Biochemist: The target is a hemerythrin domain-containing protein from a Chitinophagaceae bacterium.

Target sequence: MKRHPSLIPLSRDHHGSLILARLMQKNAPAYKGLPDTVDGKRDYAVELFNKDIRPHFEKEEKLYKVVFHYPELQAKLTTIFAEHKELIRMFEGLKHNVDAEALHEAGTLLEKHIRTEERELFPLMEKVCTEEELLQWS

Starting minibinder: QHRLSPAERRRFRRLIREAARLVERSPNVTQEEESFVSFLEQEDPDDVADKSMLIGVEAVVERLQ

Structural biologist: All structures and binding effects here are model predictions, not experimental findings.

Biochemist: The first design edits the binder's loop residue H2 and its helix 3 residue G56. Can I order H2L with G56Q without worrying about losing binding?

Structural biologist: The starting binder has no reliable pose, so their original contacts are unknown. But yes, predicted binding holds about steady. Q56 hydrogen-bonds to and rests against target H15, while L2 finds no lasting partner. Neither edit is kept.

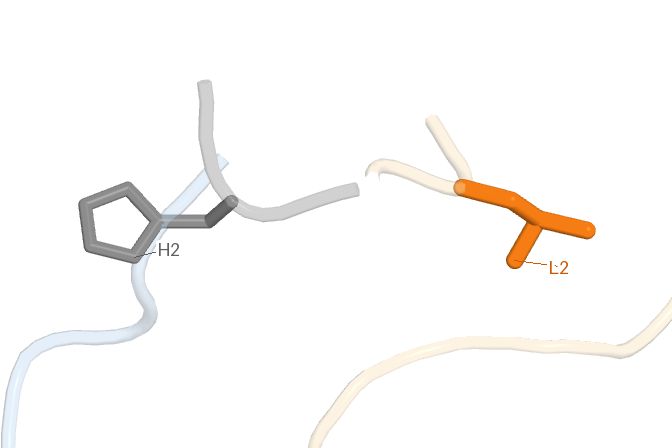
H2L, with the old binder overlaid on the new pose and no target residue near enough to draw; close-ups show old side chains in gray, new ones in orange and target residues in blue. Here and below, any dashes link polar atoms that lie close in one sampled model; the text counts only contacts that most of the models share.

Biochemist: Could M53Q, in helix 3, cost the binder some of its grip?

Structural biologist: Yes, the predicted grip loosens. Neither version settles into a trustworthy pose, so contacts cannot explain why. M53 stays.

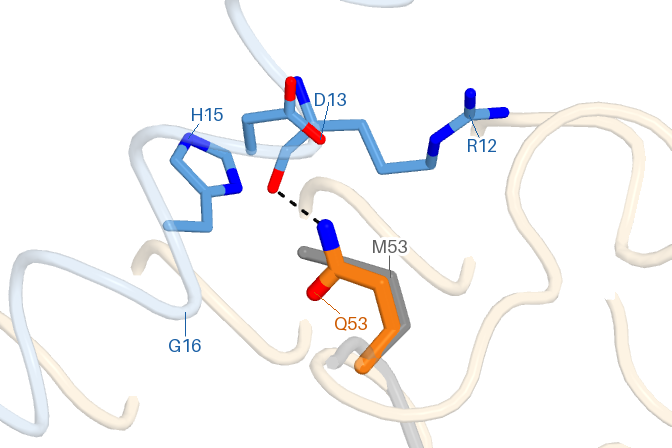
M53Q near target R12, D13, H15 and G16, with the old binder overlaid on the new pose.

Biochemist: Is binding preserved, improved or reduced following E41Q, in helix 2?

Structural biologist: Preserved, the model says. Q41 makes no consistent target contact, so this charge may matter little. The parent sequence stands.

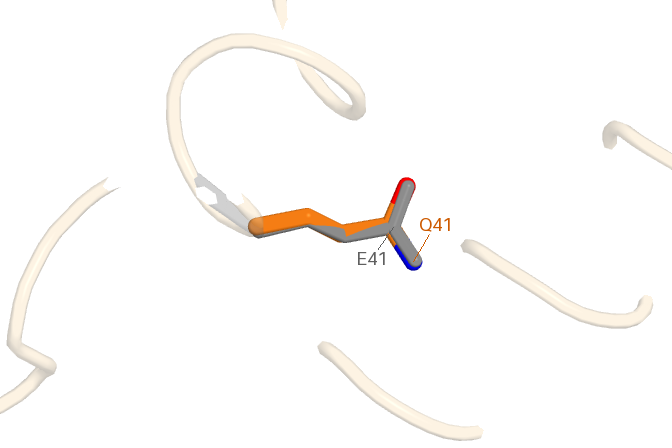
E41Q, with the old binder overlaid on the new pose and no target residue within drawing range.

Biochemist: Can I safely order G56A, adding a methyl group to helix 3?

Structural biologist: Yes, binding is expected to stay about level. Alanine generally suits helices better than glycine, but the pose remains uncertain and the edit is set aside.

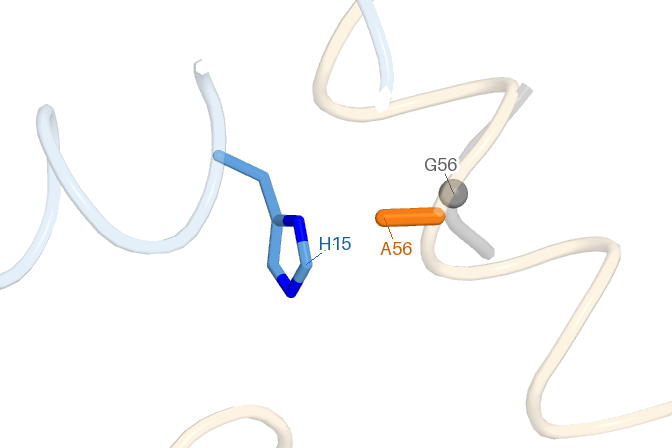
G56A beside target H15.

Biochemist: Could D47H, removing a negative charge from the loop before helix 3, weaken the grip?

Structural biologist: No, the computed grip stays much as before. With no dependable pose for either version, that says little about the position. D47 remains.

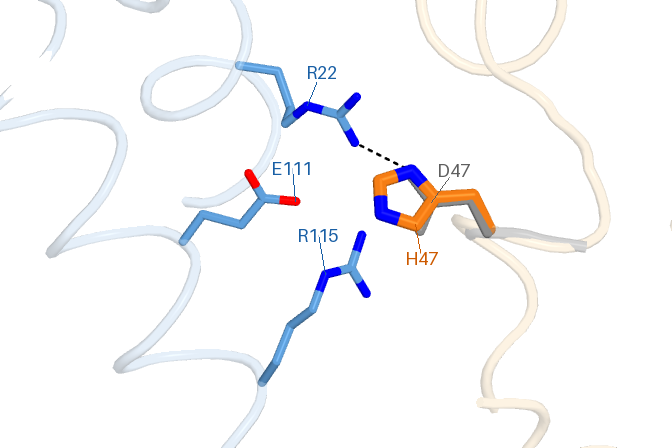
D47H near target R22, E111 and R115.

Biochemist: What happens to binding when I55W and G56A go into helix 3 together?

Structural biologist: It improves in the prediction, and this becomes the parent sequence. W55 only grazes target K2 and R3, and A56 grazes target H15, which hardly explains the gain. G56A alone changed little, pointing to the tryptophan or the combination.

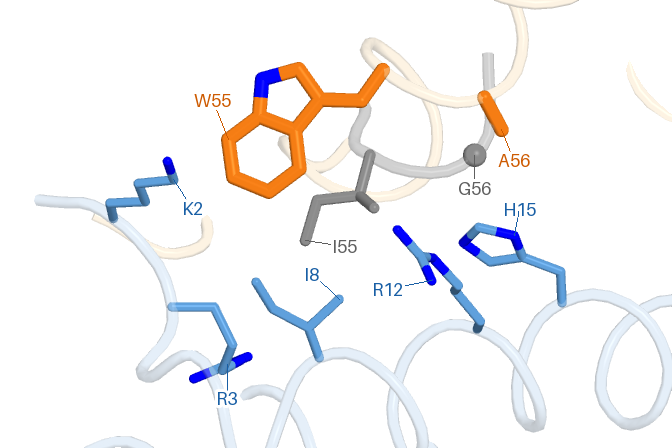
I55W and G56A with target K2, R3, I8, R12 and H15.

Biochemist: In this parent, F39 in helix 2 nestles against target L18, I19, R22 and Y31. Loop residue E43 lies against target R22, forms a salt bridge with it and hydrogen-bonds to target Y31. Can I order F39A with E43D without losing binding?

Structural biologist: No, predicted binding drops sharply, and the pose becomes unreliable. Removing the ring and shortening the acid probably undermines one shared patch, though this design cannot apportion the blame. Both edits are rejected.

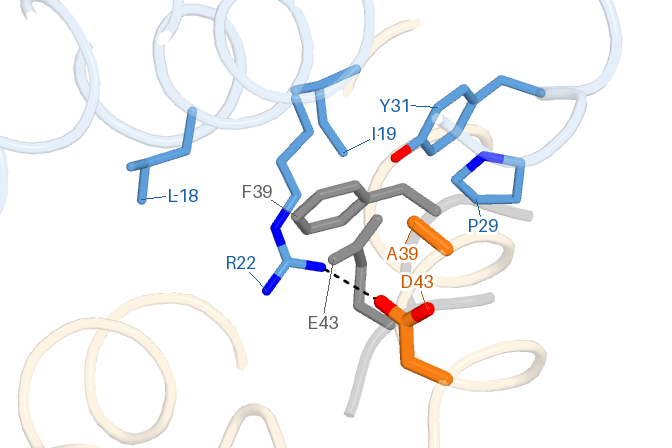
F39A and E43D with target L18, I19, R22, P29 and Y31.

Biochemist: Could E43M, at that same contact with target R22 and Y31, cost some grip?

Structural biologist: Yes, the modelled grip loosens and no clear pose emerges. Methionine offers length but no carboxylate, so it presumably cannot replace those polar bonds. E43 stays.

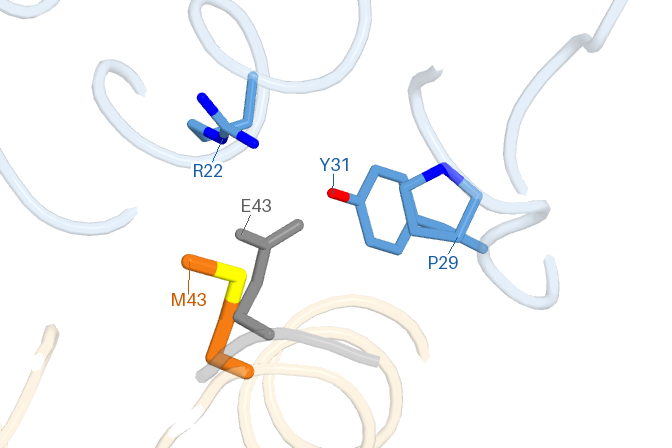
E43M with target R22, P29 and Y31.

Biochemist: The binder's loop residue R3 sits near target R119, positive against positive. Is binding preserved, improved or reduced following R3Q?

Structural biologist: Preserved, by prediction. Q3 has no steady partner, and the repulsion it removes was apparently unimportant. The parent sequence is unchanged.

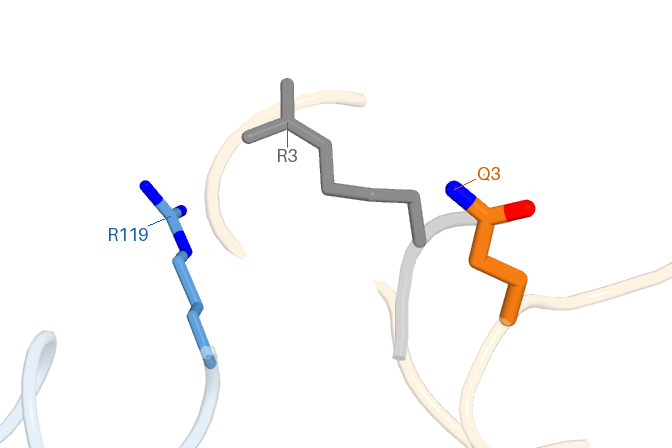
R3Q near target R119.

Biochemist: K51, in helix 3, just brushes target M1. Can I order K51S without worry?

Structural biologist: Yes, binding is predicted to improve, and the edit is kept. S51 makes no stable contact itself, but binder H2 now leans on target M1 and K2 and hydrogen-bonds to the backbone of that M1. Removing a long, positive side chain may let the two N-termini approach.

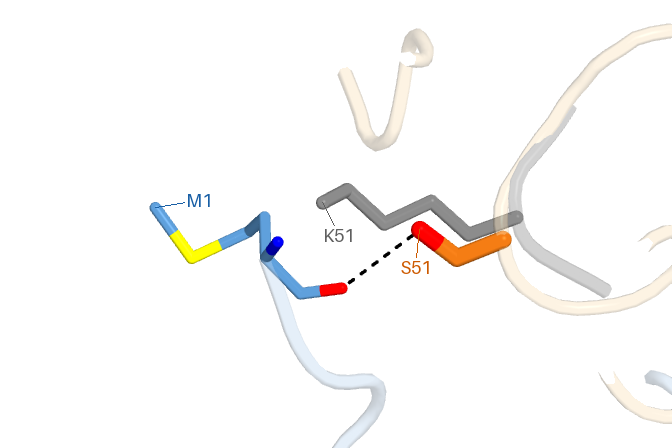
K51S near target M1.

Biochemist: Could F39D, replacing the ring that sits against target L18, I19, R22 and Y31, loosen the hold?

Structural biologist: Yes, the predicted loss is large, and no convincing pose survives. Even with an arginine nearby, a small charged group seems a poor substitute for an aromatic ring on this largely hydrophobic patch. F39 stays.

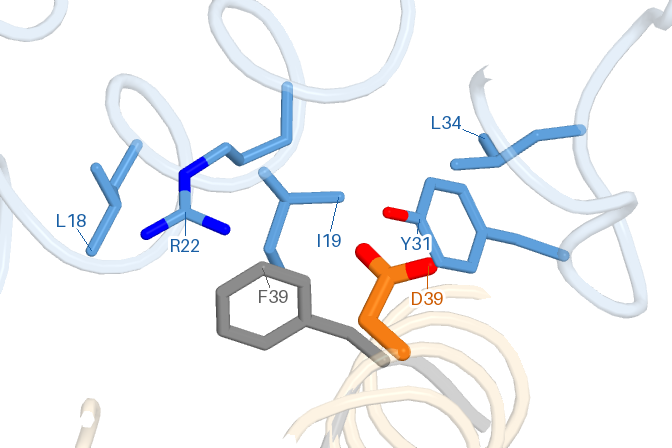
F39D with target L18, I19, R22, Y31 and L34, the variant overlaid on the earlier design's pose.

Biochemist: How does binding fare with E43D alone, shortening the acid that meets target R22 and Y31?

Structural biologist: It is greatly reduced in the model. D43 keeps the salt bridge and hydrogen bond but no longer lies against target R22, and binder H2 loses its packing with target K2 and R3. Together with E43M, this suggests the position needs both charge and reach. We keep glutamate.

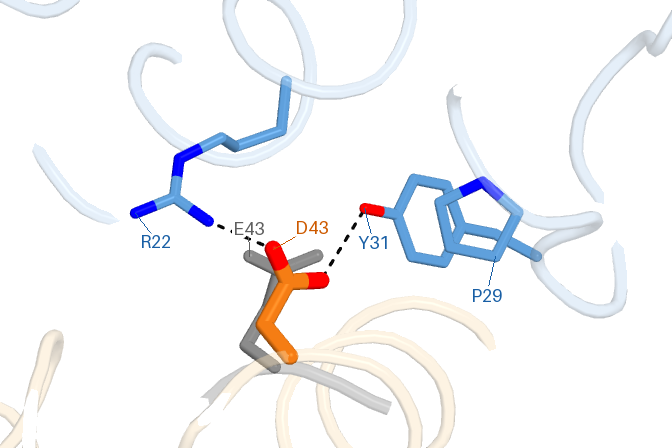
E43D with target R22, P29 and Y31.

Biochemist: D47 forms a salt bridge with target R22, and its backbone hydrogen-bonds to target R115 and R119. W55 now has no consistent contact. Can I order D47E with W55E without losing binding?

Structural biologist: Yes, predicted binding improves, and both edits enter the parent sequence. E47 keeps the backbone bonds but loses the salt bridge, and E55 has no steady partner, so the contacts don't explain it. Extra negative charge may suit this arginine-rich surface, but neither edit can be credited alone.

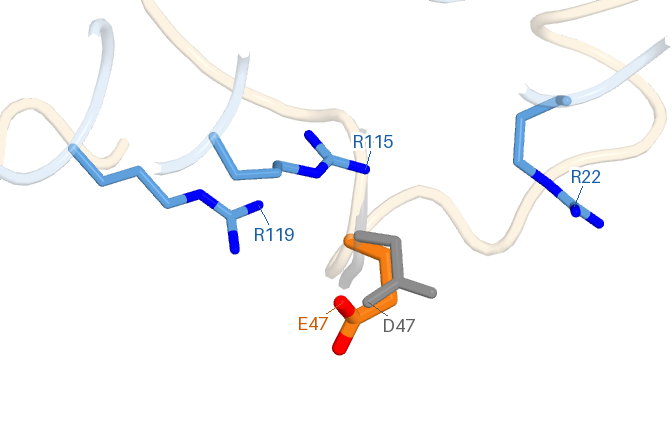
D47E with target R22, R115 and R119.

Biochemist: S51 now lightly touches target M1, K2 and R3. Could S51N cost any grip?

Structural biologist: No, the expected grip stays about the same. N51 skims the same residues, suggesting either small, neutral side chain will do. Serine stays.

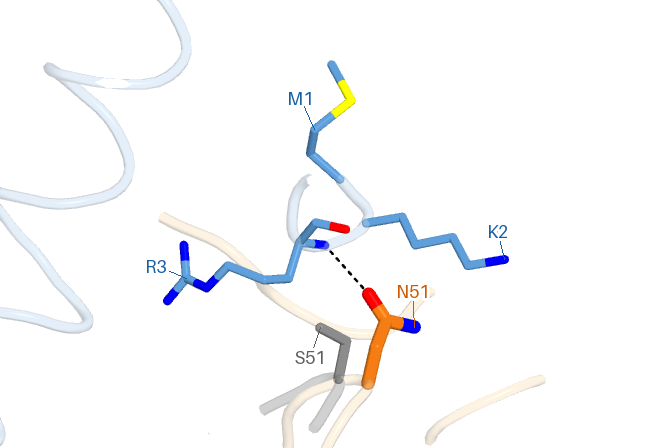
S51N with target M1, K2 and R3.

Biochemist: A59, in helix 3, has no regular contact with the target. Is binding preserved, improved or reduced following A59E?

Structural biologist: Improved, according to the prediction. E59 forms a salt bridge with target R12, an interaction alanine cannot offer and the likely source of the gain. The edit is carried forward.

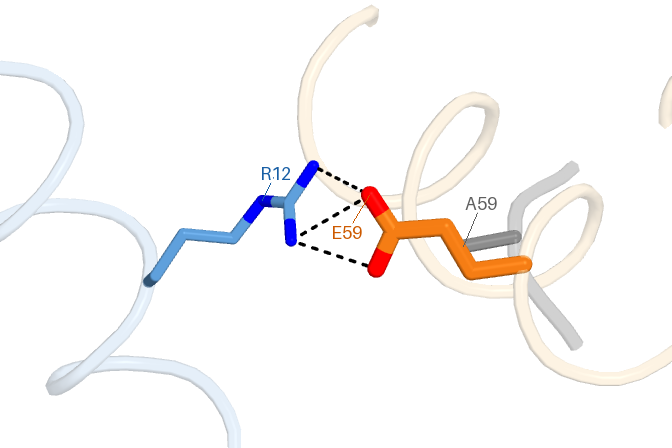
A59E with target R12.

Biochemist: M53 rests on target H15, and E59 pairs with target R12. Can I order M53I with E59D without worry?

Structural biologist: No, predicted binding drops. Both contacts persist, and binder Q1 gains a hydrogen bond to target R119, but binder E43 loses its packing on target R22 and its hydrogen bond to target Y31. The branched isoleucine or the shorter acid may shift the binder; their effects cannot be separated. Neither is kept.

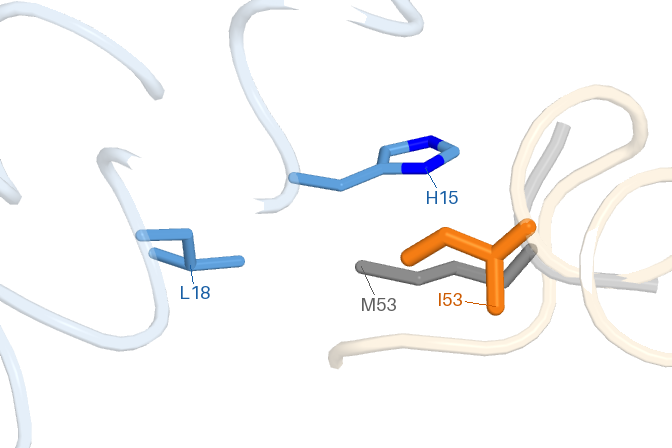
M53I with target H15 and L18.

Biochemist: Which design comes out best overall?

Structural biologist: The one carrying D47E, K51S, I55E, G56A and A59E. It is predicted to bind far better than the start, with a confidently modelled interface.

Final sequence: QHRLSPAERRRFRRLIREAARLVERSPNVTQEEESFVSFLEQEDPDEVADSSMLEAVEEVVERLQ

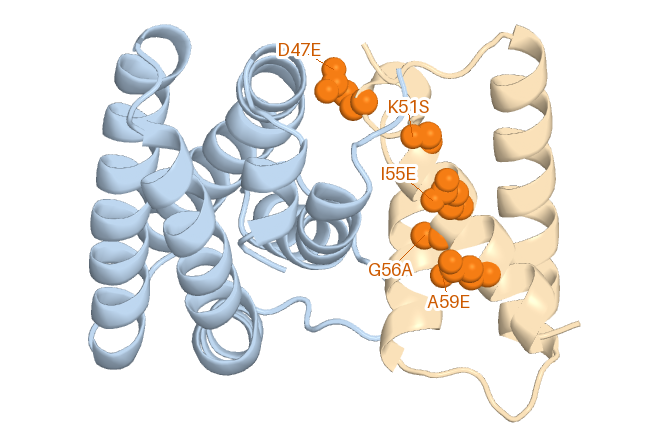
The whole final complex, with the target pale blue, the binder pale orange and side chains that differ from the start as orange spheres.

Biochemist: So what does this target want from a binder?

Structural biologist: The predictions favor a hydrophobic core contact flanked by acids. Binder position 39 suits an aromatic ring against target L18, I19, R22 and Y31, and position 43 a glutamate reaching target R22 and Y31. Nearby, binder F36 covers target I19, while S38 and Q42 hydrogen-bond to the backbone of the target's loop at K32 and A30, though those positions were never varied.

In the final model, binder E47 forms salt bridges with target R115 and R119, and binder E55 and E59 both pair with target R12. Binder S52 and M53 engage target H15, with methionine favored at 53 and a small, neutral residue at 51. The predictions argue against aspartate at 39, against shortening or neutralizing E43, against glutamine at 53 or lysine at 51, and against combining M53I with E59D.